A leucine set between two glycines, at the end of a helix, marks the site on this DsrE family protein, tRNA 2-thiouridine synthesizing protein D. The binder is an antibody Fv. Its structures and every effect on binding come from a structure prediction model, so they are presumably sensible estimates, but none has been measured.

Target sequence: MERAVVIINEAPSSMRAWNGFRLSGALIGADTKAEVFLLNDGAFCALKGQTTPDEISGQNTGAKIKELLGLGARIRLCTQCAQTRGITEGMVVEGVEWVSMVDLAKSIRESNKVVSF

Starting design: VH: DVQLQESGPSLVKPSQTLSLTCSVTGDSSKLSYISWIRKFPGNRLEYMGYVNKDDIAKYNPSLKSRISITRDTSKNQYYLDLNSVTTEDTATYYCANLAEDYWGQGTLVTVSA VL: DIVLTQSPATLSVTPGNSVSLSCRASQSVYSQLHWYQQKSHESPRLLIKYARYRASGIPSRFRGRGRGTRFRLSINSVETEDFGMYFCQQNYSSHPTFGGGTKLEIK

Co-folded model of the target and the binder:
Amino acid sequence: MERAVVIINEAPSSMRAWNGFRLSGALIGADTKAEVFLLNDGAFCALKGQTTPDEISGQNTGAKIKELLGLGARIRLCTQCAQTRGITEGMVVEGVEWVSMVDLAKSIRESNKVVSF
Amino acid sequence: DVQLQESGPSLVKPSQTLSLTCSVTGDSSKLSYISWIRKFPGNRLEYMGYVNKDDIAKYNPSLKSRISITRDTSKNQYYLDLNSVTTEDTATYYCANLAEDYWGQGTLVTVSA
Amino acid sequence: DIVLTQSPATLSVTPGNSVSLSCRASQSVYSQLHWYQQKSHESPRLLIKYARYRASGIPSRFRGRGRGTRFRLSINSVETEDFGMYFCQQNYSSHPTFGGGTKLEIK
Repeated sequence: MERAVVIINEAPSSMRAWNGFRLSGALIGADTKAEVFLLNDGAFCALKGQTTPDEISGQNTGAKIKELLGLGARIRLCTQCAQTRGITEGMVVEGVEWVSMVDLAKSIRESNKVVSF
Repeated sequence: DVQLQESGPSLVKPSQTLSLTCSVTGDSSKLSYISWIRKFPGNRLEYMGYVNKDDIAKYNPSLKSRISITRDTSKNQYYLDLNSVTTEDTATYYCANLAEDYWGQGTLVTVSA
Repeated sequence: DIVLTQSPATLSVTPGNSVSLSCRASQSVYSQLHWYQQKSHESPRLLIKYARYRASGIPSRFRGRGRGTRFRLSINSVETEDFGMYFCQQNYSSHPTFGGGTKLEIK
């Protein structure tokens, strides 16, 4: 099975972050294992308890991460990026993996494609 | 709250198509996809596939030639079609969202001549 | 397919005693392993997600642990309501699979 790494750098407010998650869902549907890495401000995407206006409730990154995890994606949060932003384990959607840059390097080496948002 | 309910025939003849409906009531905004799972006699569970709100569907490879999972947003319903059934398809069929742990009550479908 | 092998197939226990159920995966599923309970005439119910997180409303006597290929579900001080079937499920591979189940029954 093919593997793709999707790197998300941008905050929940960014359509680029949102499209990174949407692409990850489409990759799963195309029989490609999606490994999503949250770097930099992308760390905020993993916060649970995010509230979005009802008119755009479908763009809640926390909810999207929960969906992707349920469909078999790996959502991998850079530990240093999260810690420098004051993010602790209790604040993050359950199932998100806390990882390092070494883990990203390994995933890149083992993947067929790498895309960054 | 969200509720899922399976409906359809309880008896299907071999070689026919098994068609089931999952009706969703309550706050459907919590459901981003619906999966179908079946439980065989002897308590073996099999994940059959899903369809999400973007109409992306993915199927268990063992069923891929026979299965279709679709939805109708206007009726808040999801559908399972399983073609060319045999007696080995006798099972209790569930619709579910595994991420949020919502399950229908299940419907027993017997495939018999 | 990733095969999940549960053992034992049947586990008889006196209420009040503790048990441990095993699930072994044919290849690493990392932490993408979940535990379900199914009682007679009921739909499955999620107990533990991602190897160690209790689902909402699940009593603290249920505890999951493991990573990779070996996983365990512990039930401390089994209560009469706990009898039924227990399944592990992985969603790491391209499609989810379930283990064959462990029947927890009264001794």

Numbering runs sequentially along each chain. Binder residues are labelled heavy or light, and unlabelled residues, such as that leucine, L71, belong to the target. Each variant is made from, and compared with, the best design so far, called the working design.

The first variant, light Y53→K with light Y92→W, is predicted to be beneficial. The lysine lies against E94 as the tyrosine did, and the tryptophan keeps both the backbone hydrogen bond to K33 and the packing against K33 and R74. Elsewhere, heavy D54 gains a salt bridge to R22 and heavy A99 meets K66, while light Y30 leaves R74 and light N91 loses its hydrogen bond to G70. A positive charge near E94 or a broader ring may help, and both replacements are carried forward.

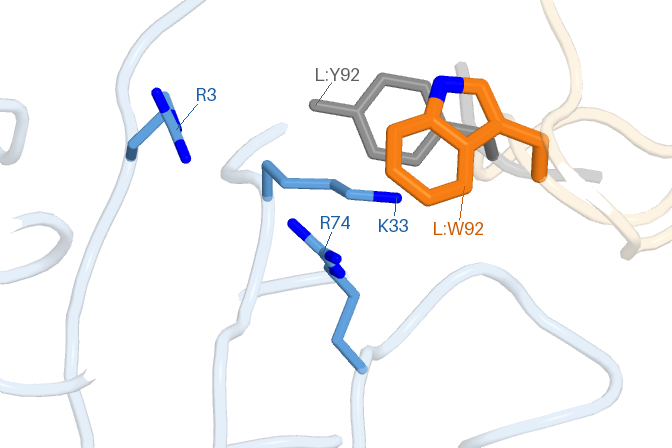
Light Y92→W near target R3, K33 and R74, with the old side chain gray, the new one orange and target residues blue. Throughout, dashed lines are the polar contacts of just the one model drawn; the description keeps to bonds found in a majority of the models.

Combining heavy D54→W with light K49→R is predicted to be strongly deleterious. The original residues form salt bridges with R22 and E94, respectively. Tryptophan cannot supply the aspartate's charge, which may matter, but the complex is too uncertain for new contacts to be read. The variant is dropped.

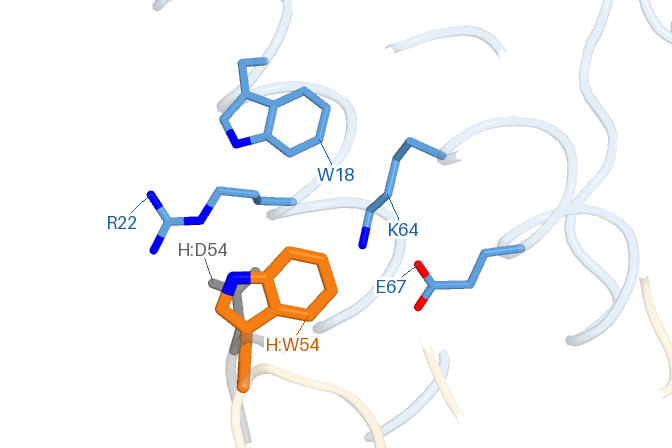
Heavy D54→W near target W18, R22, K64 and E67.

For heavy Y33→W with heavy K58→G, the predicted effect is deleterious. Tryptophan retains the tyrosine's contacts with E67 and L71 and also reaches G70. Glycine merely grazes G29, giving up the lysine's salt bridge to D31 and hydrogen bond to the I28 backbone. Those losses are a plausible cause, although heavy S32 also loses a hydrogen bond to E67. Neither replacement is kept.

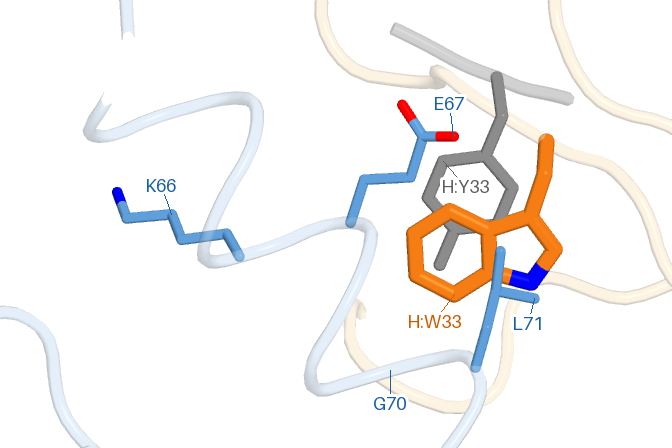
Heavy Y33→W beside target K66, E67, G70 and L71.

Heavy Y33→S and light S94→Y together are predicted to be strongly deleterious, and are discarded. No reliable arrangement of the complex emerges. Serine removes the ring that covers E67 and L71, while tyrosine may crowd a spot where light S94 only brushes I28, L71 and G72.

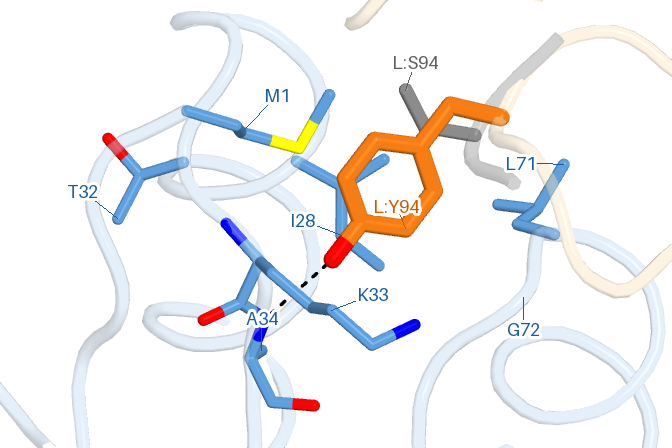
Light S94→Y among target M1, I28, T32, K33, A34, L71 and G72.

A variant carrying heavy D101→N and light N91→S is predicted to be beneficial and becomes the working design. Heavy position 101 has no stable target contact before or after. The serine loses the asparagine's hydrogen bond to the L69 backbone, but still rests on G70 and bonds backbone to backbone with G72. The contacts do not explain the gain, though a small residue may suit this helix end.

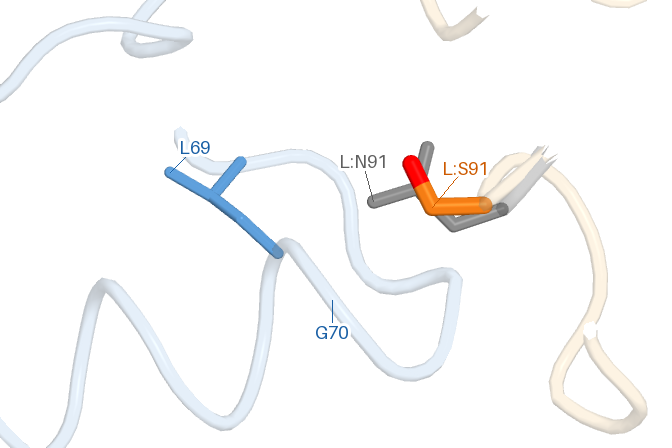
Light N91→S beside target L69 and G70.

Light W92→Y with light P96→L is predicted to be neutral, so the working design stands. Tyrosine engages K33 and R74 just as tryptophan does, suggesting that either ring serves, and leucine, like proline, only skims G70. Light Y30 regains R74, while heavy D54 loses its packing against R22.

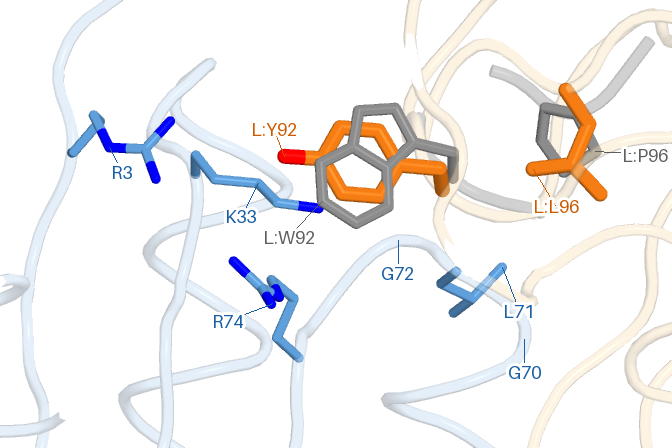
Light W92→Y and light P96→L with target R3, K33, G70, L71, G72 and R74.

Pairing heavy S32→I with light K49→L is predicted to be strongly deleterious. Isoleucine touches K64 and E67 but cannot make the serine's hydrogen bond to E67. Leucine stays against E94 without the lysine's salt bridge, although light K53 now forms one. Each replacement puts hydrocarbon beside a carboxylate, which is probably costly, and neither is retained.

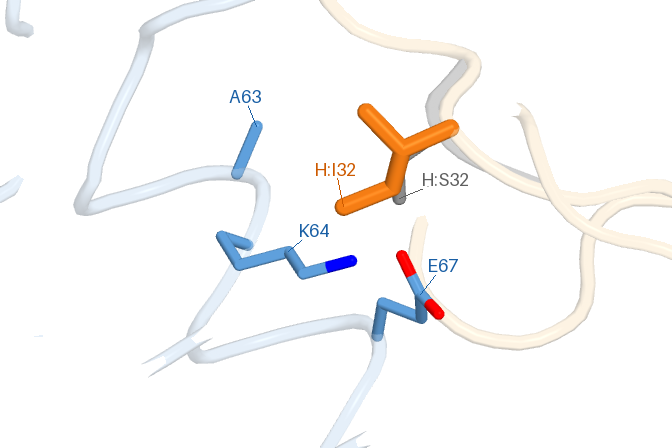
Heavy S32→I near target A63, K64 and E67.

With heavy K30→R and heavy D54→N, the prediction is again strongly deleterious, and the pair is set aside. Beforehand, the lysine scarcely reaches A63 and the aspartate pairs with R22. Afterwards, the binder cannot be placed with confidence. Both variants that remove the charge of heavy D54 end this way, which hints at its importance, but each carries a second replacement.

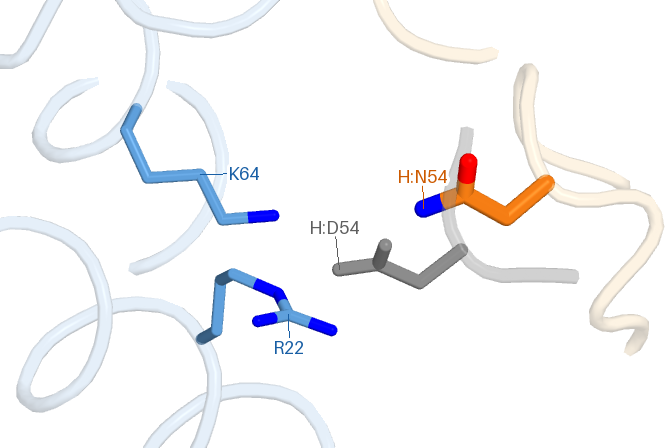
Heavy D54→N near target R22 and K64.

Heavy N52→S alongside light S94→H is predicted to be strongly deleterious. The shorter serine loses the asparagine's hydrogen bond to E67. Histidine presses against M1, I28 and D31, where light S94 made only glancing contact with the target, and heavy K58 loses its hydrogen bond to I28. The added packing apparently fails to repay the lost polar bonds, and the working design is unchanged.

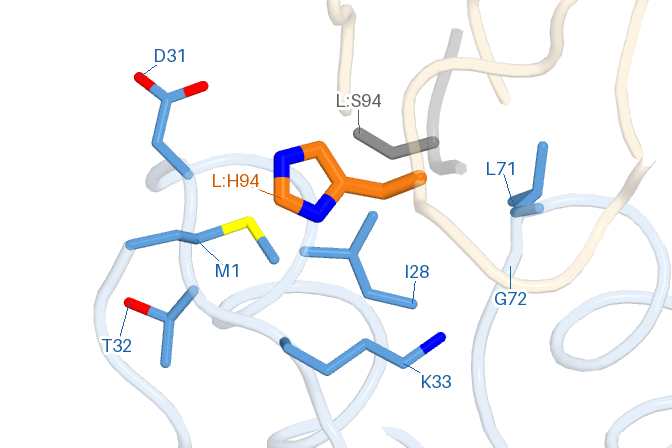
Light S94→H among target M1, I28, D31, T32, K33, L71 and G72.

Light Y50→V combined with light P96→L has a neutral predicted effect and is not adopted. Valine keeps the tyrosine's contact with E94 but not with G95, while leucine settles against L71, which proline only brushed. The ring may be dispensable, or the loss and gain may cancel.

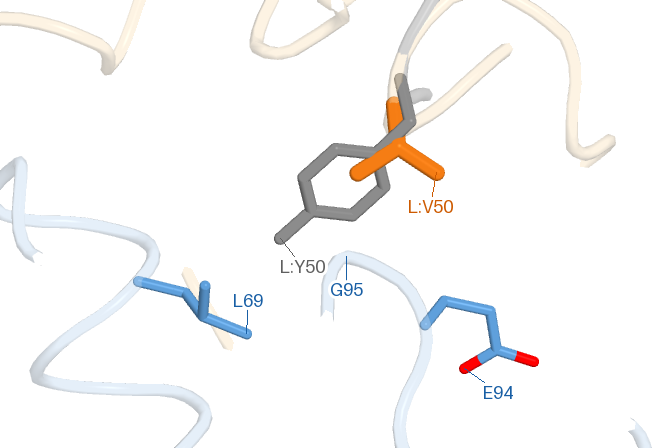
Light Y50→V beside target L69, E94 and G95.

The variant with heavy Y33→F and light S91→D is predicted to be strongly deleterious and is rejected. Phenylalanine preserves the packing against E67 and L71. Aspartate remains on G70, but the backbone bond to G72 disappears. A carboxylate is probably unwelcome among the carbonyl oxygens at the end of a helix, though the missing tyrosine hydroxyl could also contribute.

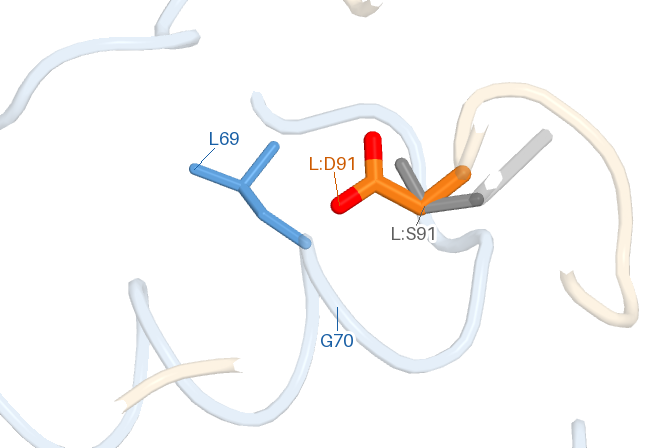
Light S91→D beside target L69 and G70.

Introducing heavy I56→T with light S91→N is predicted to be strongly deleterious. Isoleucine sits against A26, whereas the smaller, more polar threonine only grazes G25, A26 and G29. Asparagine recovers its hydrogen bond to L69, yet also undoes part of an earlier favorable pair. Either replacement could therefore bear the cost, and both are dropped.

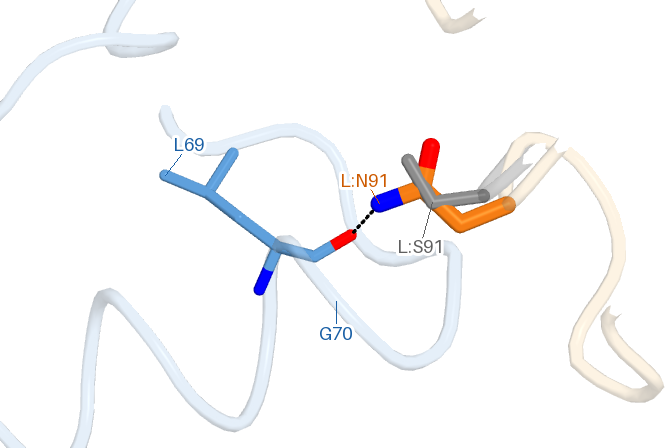
Light S91→N beside target L69 and G70.

Heavy I56→V with light S91→L is predicted to be deleterious and is not carried forward. Valine maintains the nonpolar contact with A26, which may be why the penalty is milder than in the threonine variant. Leucine touches G70 but lacks the serine's backbone bond to G72, perhaps because its bulk shifts the loop.

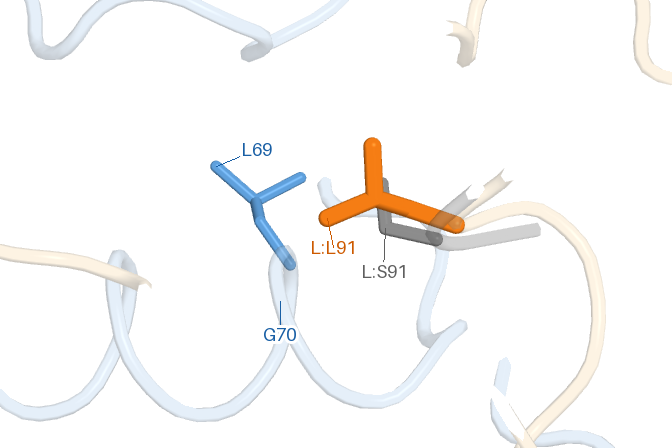
Light S91→L beside target L69 and G70.

Together, heavy A99→D and light Q32→W are predicted to be strongly deleterious. Aspartate keeps the alanine's contact with K66 and adds a hydrogen bond to the E67 backbone. Tryptophan reaches E97, where glutamine lay loosely by L69 and G95. However, heavy Y33 comes off L71 and heavy K58 loses its bond to I28, suggesting that the larger residues unseat the binder. The working design stays as it is.

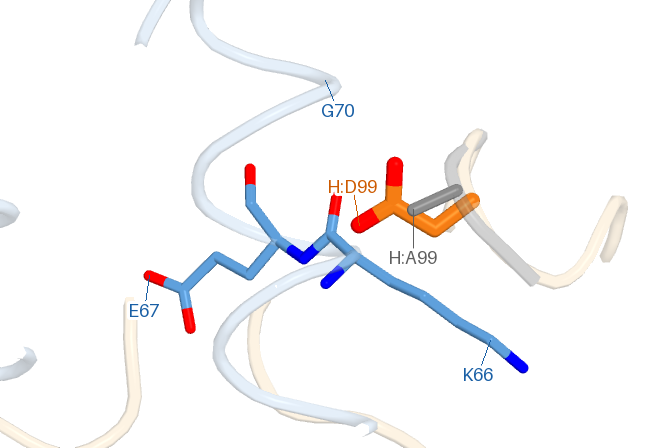
Heavy A99→D near target K66, E67 and G70.

Heavy S32→G with light Q32→K is predicted to be beneficial, and both are kept. Glycine gives up the serine's hydrogen bond to E67, but lysine, unlike the loosely placed glutamine, donates one to the A73 backbone. Heavy K30 now rests against A63, while light S91 loses its backbone bond to G72. The new lysine bond, a closer approach of the heavy chain loop, or both may account for the gain.

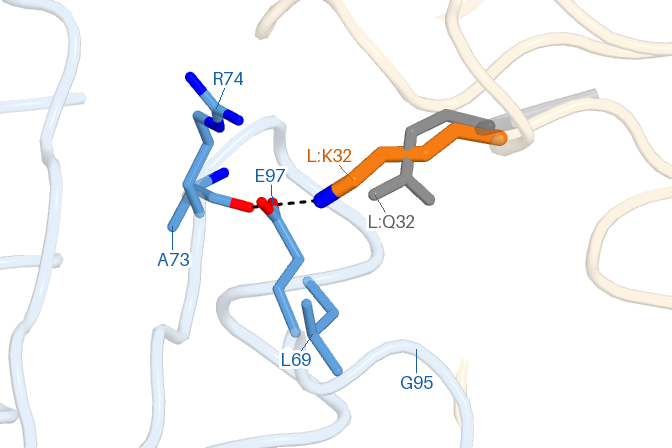
Light Q32→K among target L69, A73, R74, G95 and E97.

This variant is the best overall and is predicted to be a large improvement on the start. It carries heavy S32→G and D101→N, with light Q32→K, Y53→K, N91→S and Y92→W.

Final design: VH: DVQLQESGPSLVKPSQTLSLTCSVTGDSSKLGYISWIRKFPGNRLEYMGYVNKDDIAKYNPSLKSRISITRDTSKNQYYLDLNSVTTEDTATYYCANLAENYWGQGTLVTVSA VL: DIVLTQSPATLSVTPGNSVSLSCRASQSVYSKLHWYQQKSHESPRLLIKYARKRASGIPSRFRGRGRGTRFRLSINSVETEDFGMYFCQQSWSSHPTFGGGTKLEIK

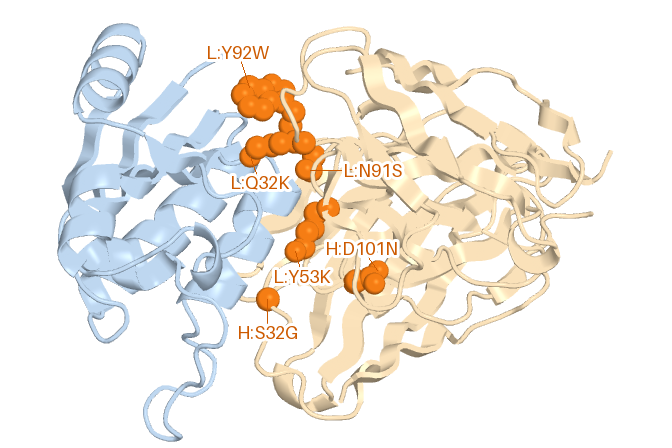
The whole final complex, with the target pale blue, the binder pale orange and side chains that differ from the start as orange spheres.

The predictions favor a binder with a nonpolar center and complementary charges around it, although paired replacements leave individual contributions uncertain. At the center, the rings of heavy Y33 and heavy Y50 cover L71, heavy I56 offers a branched nonpolar side chain to A26, and a small serine at light 91 fits against G70. An aromatic residue at light 92, either tryptophan or tyrosine, lies along K33 and R74. Around them, acidic heavy D54 and heavy E100 pair with R22 and K66, while lysines at heavy 58, light 49 and light 53 meet D31 and E94. Heavy N52 and light K32 supply hydrogen bonds to E67 and the A73 backbone.

The predictions disfavor variants that strip the charge from heavy 54, heavy 58 or light 49, shorten heavy N52, or make heavy 56 polar. They also argue against added bulk at heavy 32, light 91 and light 94, and against aspartate at light 91 or heavy 99, close to the helix that ends in L71.